Nanobody mutations against an antibiotic biosynthesis monooxygenase

The target is a bacterial antibiotic biosynthesis monooxygenase.

Target sequence: MSGEYVKKSYYAVIFTSTRNEEDEGYAEMAEEMEQLARQQEGFISMDTAQGPTNITVCYWTSLEAISAWKHQVRHRQAQKLGKSKWYRDYSVKVCRVEKDYSFRFEK

Starting nanobody: ELQLVESGGGLVQAGGSLTVSCAASGRKSYISRMGWSRQAPGKERELVAGIINNAITYYADSVKGRFTISRDNAKNTLYLQMNSLKPEDTAMYYCAAGLRPYGLDFRLSDYDYWGQGTQVTVSG

Computed backbone of the complex, before any changes:
Amino acid sequence: MSGEYVKKSYYAVIFTSTRNEEDEGYAEMAEEMEQLARQQEGFISMDTAQGPTNITVCYWTSLEAISAWKHQVRHRQAQKLGKSKWYRDYSVKVCRVEKDYSFRFEK
Amino acid sequence: ELQLVESGGGLVQAGGSLTVSCAASGRKSYISRMGWSRQAPGKERELVAGIINNAITYYADSVKGRFTISRDNAKNTLYLQMNSLKPEDTAMYYCAAGLRPYGLDFRLSDYDYWGQGTQVTVSG
Repeated sequence: MSGEYVKKSYYAVIFTSTRNEEDEGYAEMAEEMEQLARQQEGFISMDTAQGPTNITVCYWTSLEAISAWKHQVRHRQAQKLGKSKWYRDYSVKVCRVEKDYSFRFEK
Repeated sequence: ELQLVESGGGLVQAGGSLTVSCAASGRKSYISRMGWSRQAPGKERELVAGIINNAITYYADSVKGRFTISRDNAKNTLYLQMNSLKPEDTAMYYCAAGLRPYGLDFRLSDYDYWGQGTQVTVSG
């Protein structure tokens, strides 16, 4: 086995939410937070699915990176606004990725 | 549309070092996946190194320990530092970008955009 796919453990943060009907300002803050997250040490990537329930999965190299992001000053401001203004409900799961694999079909 | 332009290729003595770079430009605001492939005459193109954001890297066994991929997301620039070069490293080197963030595999099929290439020639 080559070493090309041997990785240290990495983590997924699964954020699931629904929003209030009145969500003025949310789209702008969400875009800002996405750009800021991409700049954080240890950020790997993000998957987003939008619908009646929104799901965003962010992948990180370490729990320390996740913690730093949680406590980042601008992100904490966004979290406070989300709790008070935008989200009807949400949940967060922090997961360790034990195995990954993927496939891309040729067209 | 997204354009990738390589530079920094040239002629170098065996055992030497060279850095190639790739500037990305166009309408895309973020590129999650970048990489380098190479193709020598008469051979198939091979993925030499890849990077997702600034966190996950891949190297082909033939270059591991000698080559280092890096990127500057603010400048949309990708780099490949090549050390301890061998004549077998002689090839056209192509910059690559993939816009789909799914998965952490590194395969040629994971890249959607390619540059024109820069020649690296390692002599004697």

The site spans the target's N-terminal loop (M1 to Y10), a patch running from helical R38 to strand residues I44 and S45, nearby T61, and the stretch from D100 to R104. Numbering is sequential along each chain, without an antibody scheme. All structures and binding outcomes here are computed predictions; none comes from an experiment. Each trial mutates the parent, the best nanobody so far, which stays in place until a variant beats it.

Trial 1. Problem: In CDR2, I56 rests against target I44. What does I56→F do? Solution: Computed binding goes down. The variant cannot be placed reliably on the target, so crowding by the larger ring is only a guess.

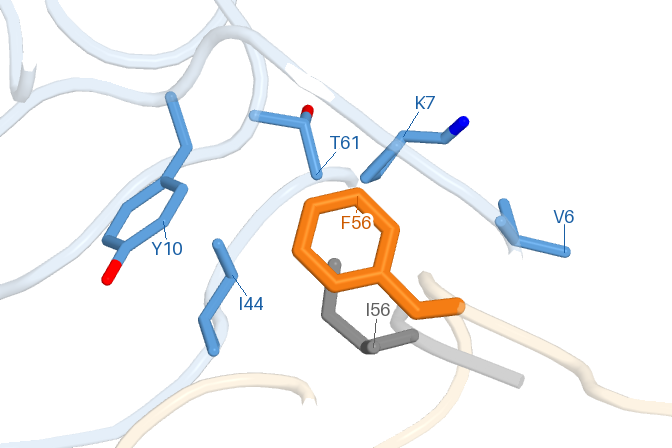
I56→F near target V6, I44 and T61, with the old side chain gray, the new one orange and target residues blue. Throughout, dashed lines are the polar contacts of just the one model drawn; the description keeps to bonds found in a majority of the models.

Trial 2. Problem: Neighboring A55 also contacts target I44. How does A55→L fare? Solution: The calculation disfavors it. No dependable binding geometry emerges, though the position may have room only for a small side chain.

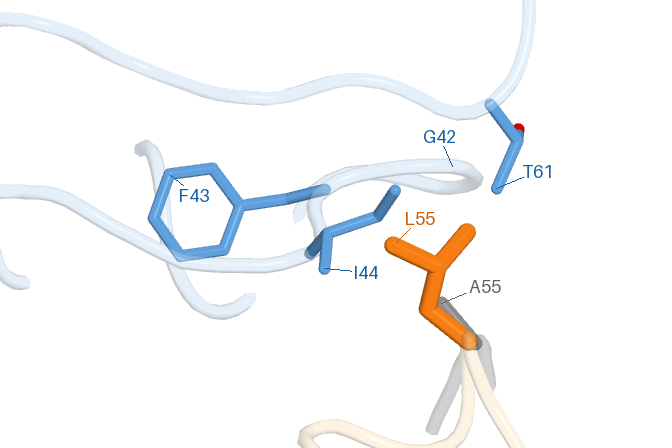
A55→L, overlaid on the parent's pose, near target G42, F43 and I44.

Trial 3. Problem: In CDR1, Y30 lies against target R38. What follows from Y30→W? Solution: Predicted binding is about the same, and the parent stays. Tryptophan keeps the contact, suggesting that either ring suits the arginine. Elsewhere, binder F106 loses its backbone hydrogen bond to target Y5.

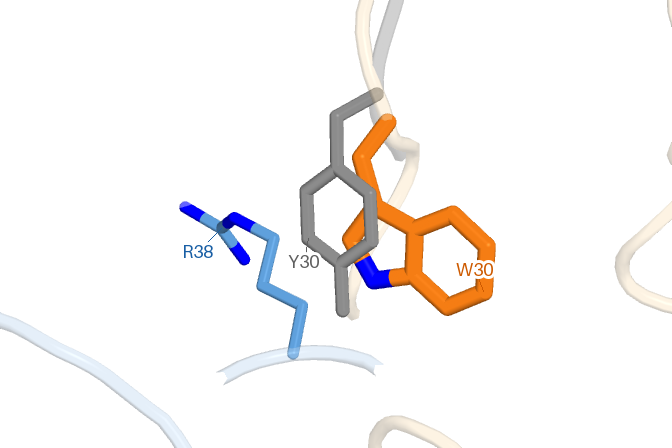
Y30→W beside target R38.

Trial 4. Problem: Y59 in CDR2 grazes target E4, and R107 in CDR3 hydrogen-bonds to the backbone of target S102. What happens with Y59→N and R107→W together? Solution: The variant is less likely to bind, by the model, and its placement is uncertain. Losing the arginine's hydrogen bond could matter, but neither mutation is isolated.

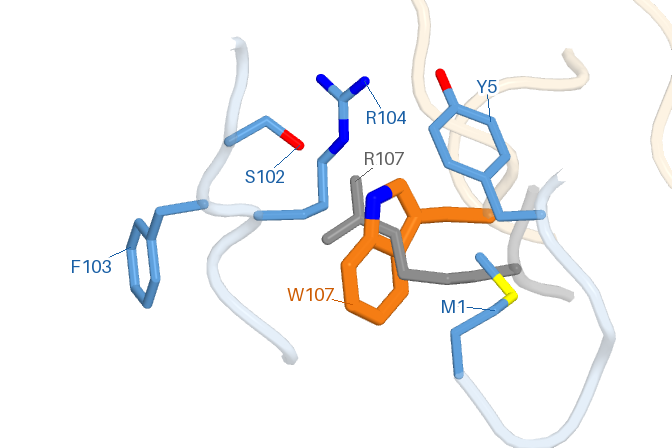
R107→W near target Y5, S102 and R104.

Trial 5. Problem: What does Y59→L alone do at the position that grazes target E4? Solution: Computed binding goes up, and this variant becomes the parent. Leucine makes no lasting target contact, and binder F106 loses its backbone hydrogen bond to target Y5, so the contacts do not explain the gain.

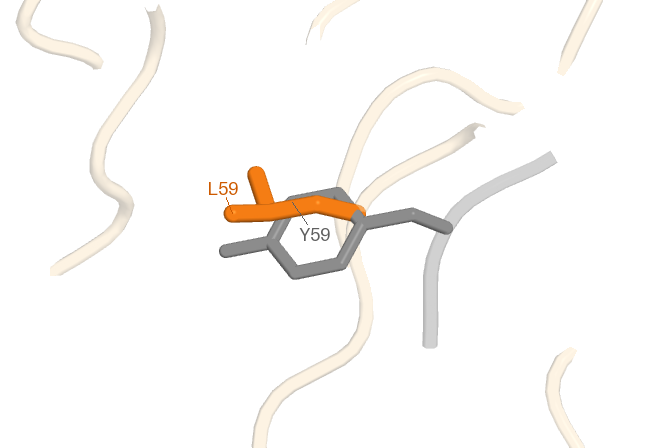
Y59→L, with no target residue close enough to show.

Trial 6. Problem: In this parent, D105 of CDR3 forms a salt bridge with target K7. How does D105→W compare? Solution: The modelled interface improves greatly, and the mutation is carried forward. Tryptophan lies along target G3, E4 and Y5 and hydrogen-bonds to the backbone of target D100. Binder I56, Y58 and L104 gain contacts with target K8, V6 and Y5, respectively. The broad indole probably helps seat the target's N-terminal loop against both CDR2 and CDR3, outweighing the salt bridge.

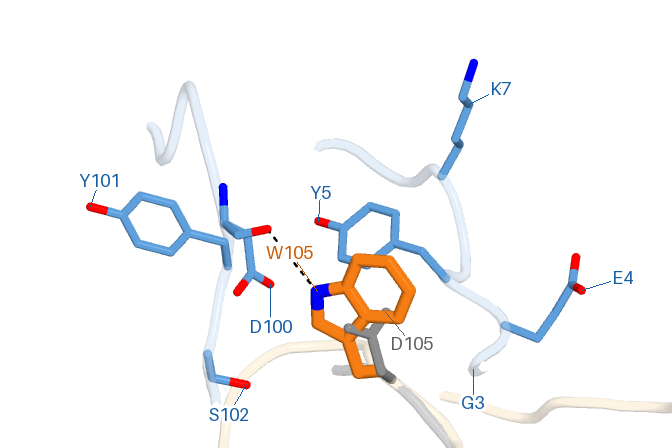
D105→W among target G3, E4, Y5, K7 and D100.

Trial 7. Problem: L104 in CDR3 nestles against target Y5, V6 and Y10, while its backbone hydrogen-bonds to target V6 and D100. What is the effect of L104→Y? Solution: It is predicted to weaken binding sharply. The model finds no trustworthy arrangement; perhaps the longer, rigid phenol cannot fit where leucine does.

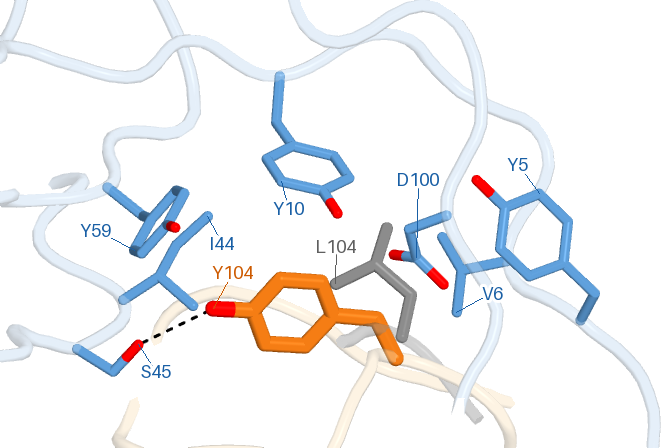
L104→Y near target Y5, V6, Y10 and D100.

Trial 8. Problem: How does L104→E fare among those same target residues? Solution: The calculation strongly disfavors it, again without a reliable placement. A plausible reason is the cost of burying a carboxylate among nonpolar groups, close to acidic target D100.

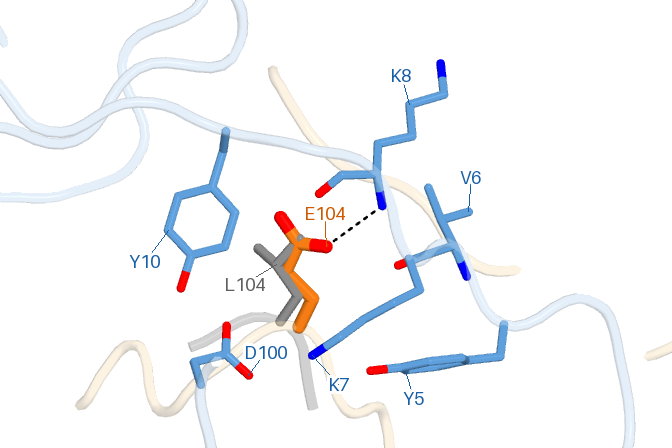
L104→E near target Y5, V6, Y10 and D100.

Trial 9. Problem: Binder Y30 still leans on target R38. What does Y30→W do in the current parent? Solution: Computed binding is essentially unchanged, so tyrosine stays. Tryptophan meets the same arginine, and its extra surface seems to add nothing.

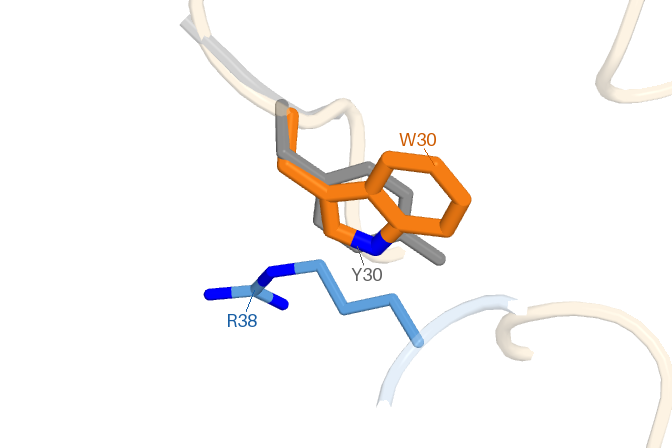
Y30→W next to target R38.

Trial 10. Problem: P101 in CDR3 contacts target S45, and binder L104 sits against target Y5, V6 and Y10. What comes of P101→S with L104→T? Solution: The modelled interface deteriorates. Serine only brushes target S45. Threonine keeps the backbone bonds and adds hydrogen bonds to target V6 and D100, but of leucine's nonpolar contacts it retains only target Y10. Binder I56 also loses target K8. The added polar bonds seem not to repay the lost packing, though either mutation could be responsible.

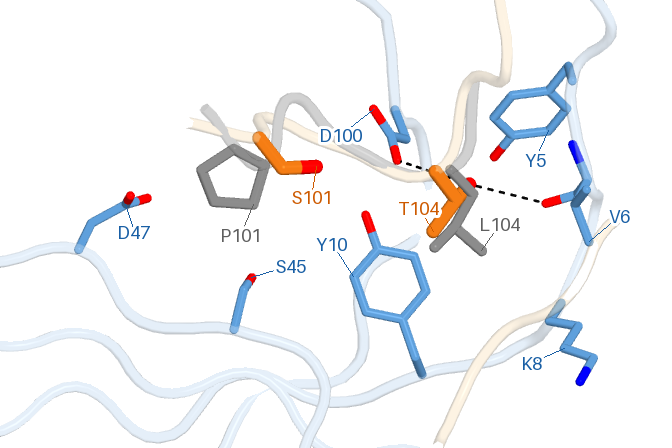
L104→T and P101→S with target V6, Y10, S45 and D100.

Trial 11. Problem: N53 in CDR2 hydrogen-bonds to the backbones of target R38 and F43 and touches target I44. What does N53→G do? Solution: Computed binding goes down steeply. Glycine makes a backbone hydrogen bond with target I44, and binder N54 bonds to the backbone of target Q40. However, binder I52 and A55 lose target I44, and binder Y58 loses target V6. The asparagine side chain probably holds CDR2 in register.

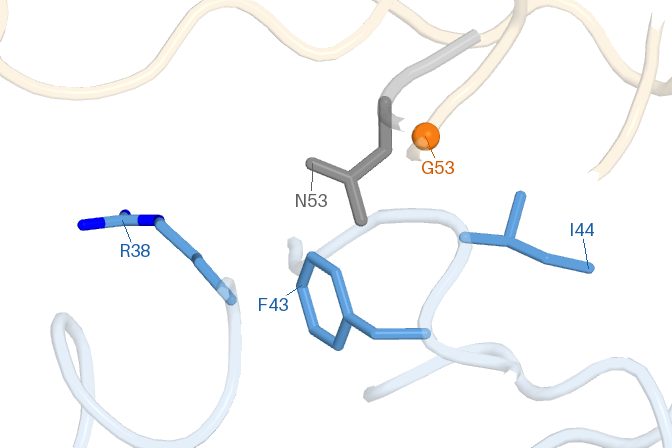
N53→G beside target R38, F43 and I44.

Trial 12. Problem: Binder W105 covers target G3, E4 and Y5 and bonds to the backbone of target D100. What follows from W105→E? Solution: By the model, the variant is far less likely to bind. Glutamate puts its negative charge near target D100. Binder Y58 loses target E4 and V6, and binder L104 loses its backbone bond with that valine. Repulsion and the missing ring likely both contribute.

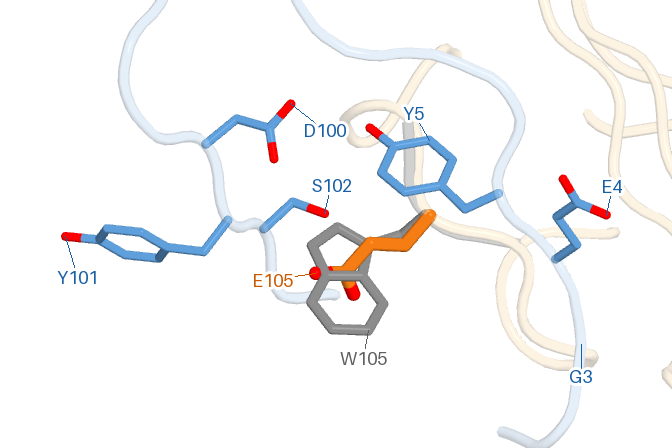
W105→E among target G3, E4, Y5 and D100.

Trial 13. Problem: F106 in CDR3 presses on target V6 and shares a backbone hydrogen bond with target E4. How does F106→N compare? Solution: The modelled interface deteriorates badly. The backbone bond survives, but the valine contact goes. Binder W105 gains a hydrogen bond to target D100 yet loses target G3, and binder A55 loses target I44. A small polar amide appears to be a poor cover for valine.

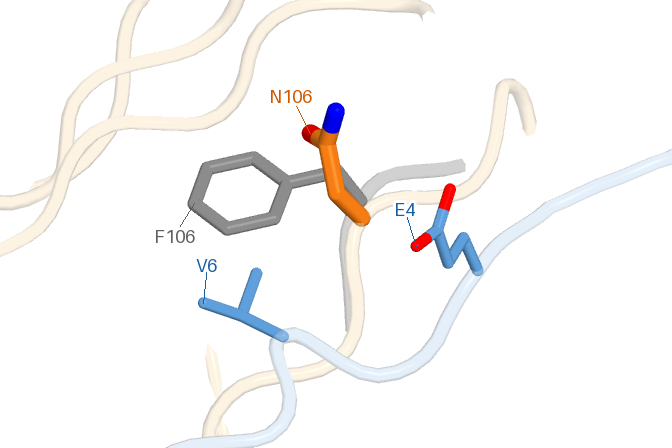
F106→N beside target E4 and V6.

Trial 14. Problem: In CDR3, P101 touches target S45, and the backbone of S109 hydrogen-bonds to target R104. What happens with P101→V and S109→A? Solution: The pair is predicted to strengthen binding, and both mutations join the parent. Both contacts persist, and binder Y102 now lies against target R104. Replacing proline may let the loop settle while staying nonpolar, and a backbone bond needs no serine hydroxyl, but neither mutation can be credited alone.

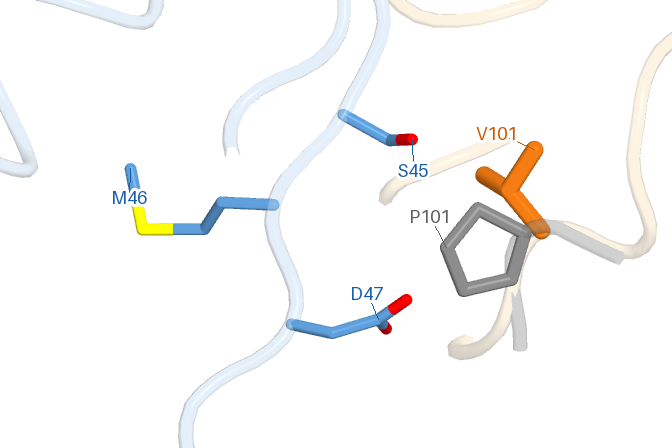
P101→V near target S45, M46 and D47.

Trial 15. Problem: Y58 in CDR2 contacts target E4 and V6, while binder W105 spans target G3 to Y5 and bonds to target D100. What do Y58→D and W105→R do together? Solution: Computed binding drops a long way. Aspartate holds no stable contact, and arginine only skims target D100. Binder I56 loses target V6 and K8, and binder L104 loses target Y5. Removing both rings probably loosens the hold on the target's N-terminal loop, although each one's share is unknown.

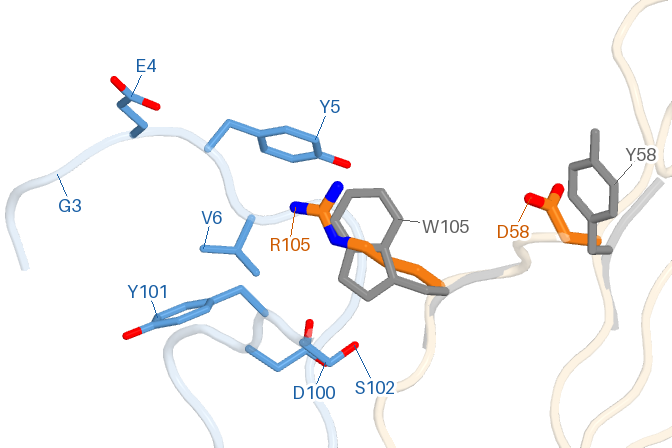
W105→R and Y58→D with target E4, Y5, V6 and D100.

Trial 16. Problem: Binder F106 still meets target V6 and the backbone of target E4. What is the effect of F106→M? Solution: The calculation has no clear preference, so phenylalanine stays. Methionine preserves both interactions. Set beside the asparagine variant, this suggests that nonpolar bulk matters here more than aromaticity.

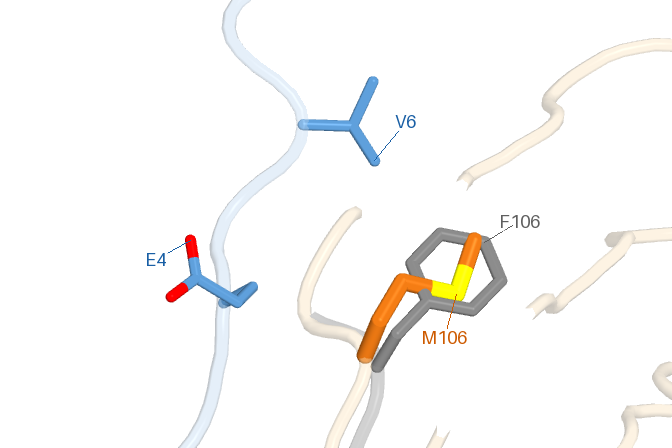
F106→M beside target E4 and V6.

Trial 17. Problem: Binder N53 bonds to the backbones of target R38 and F43, and binder I56 touches target V6, K8 and I44. How does N53→W with I56→L fare? Solution: The pair is predicted to weaken binding greatly. Tryptophan lies against target R38, F43 and I44, trading the original hydrogen bonds for one to the I44 backbone. Leucine exchanges target V6 for T61. Binder A55 loses target I44, binder W105 loses its bond to target D100, and binder D61 approaches the like charge of target E4. Added bulk may displace CDR2, though the two mutations cannot be separated.

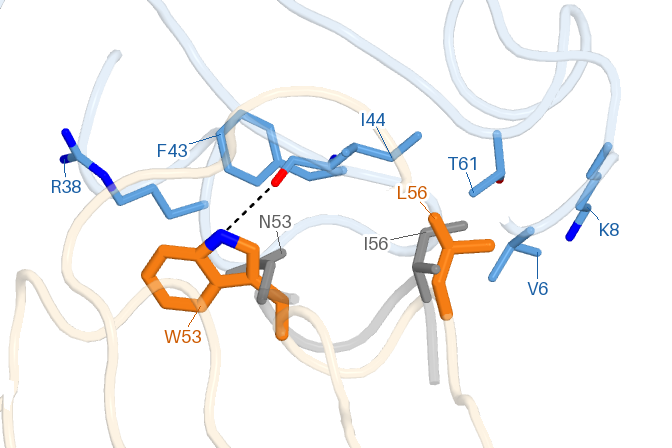
I56→L and N53→W with target V6, R38, F43, I44 and T61.

Trial 18. Problem: What does N53→L do to the residue that bonds to target R38 and F43 and touches target I44? Solution: It is disfavored by the calculation. Leucine makes only glancing contact with target F43. Binder Y30 and N54 gain hydrogen bonds to the backbones of target R38 and G42, respectively, and binder I56 reaches target T61. Leucine is close to asparagine in size, so the missing amide is the likely cost.

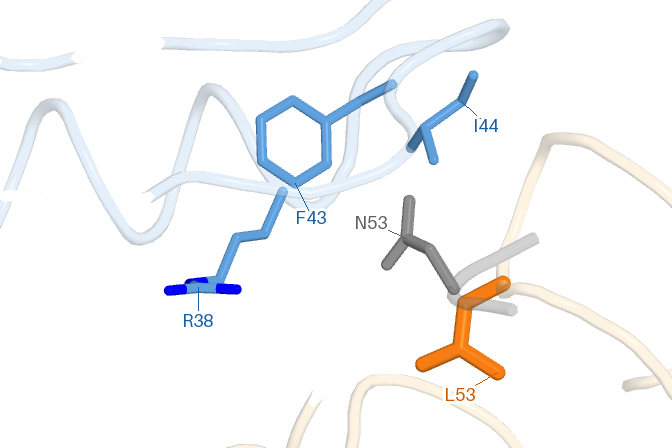
N53→L beside target R38, F43 and I44.

The best design comes from trial 14 and carries Y59→L, P101→V, D105→W and S109→A. By the model it is far more likely to bind than the start, and its interface is predicted with moderate confidence.

Final nanobody: ELQLVESGGGLVQAGGSLTVSCAASGRKSYISRMGWSRQAPGKERELVAGIINNAITYLADSVKGRFTISRDNAKNTLYLQMNSLKPEDTAMYYCAAGLRVYGLWFRLADYDYWGQGTQVTVSG

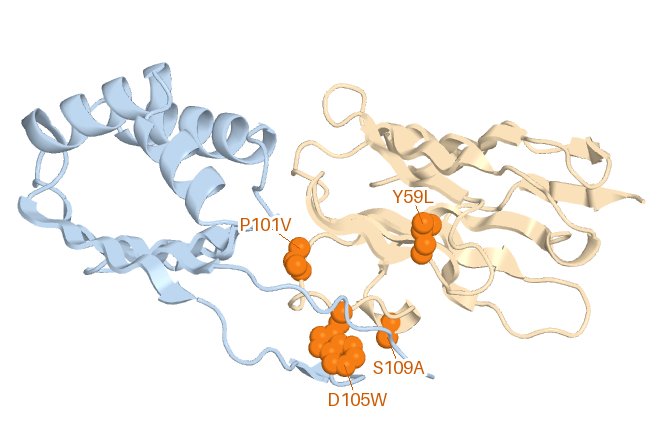
The final complex, with the target pale blue, the binder pale orange and side chains that differ from the start as orange spheres.

The predictions favor a binder that covers the target's N-terminal loop with well-fitted nonpolar side chains. In CDR3, that means leucine at 104 against target Y5, V6 and Y10, tryptophan at 105 along target G3 to Y5, and phenylalanine or methionine at 106 over target V6. Valine at 101 and alanine at 109 are favored as a pair, with binder Y102 and D112 engaging target R104 and binder R107 bonding to target S102.

In CDR2, the predictions favor asparagine at 53 to bond with the target backbone, alanine at 55 and isoleucine at 56 around target I44, and, for unclear reasons, leucine at 59. Binder position 30 accepts tyrosine or tryptophan. The calculation disfavors acidic residues at binder 104 or 105, tyrosine at 104, asparagine at 106, loss of the amide at 53, and the larger side chains tried at 55 and 56.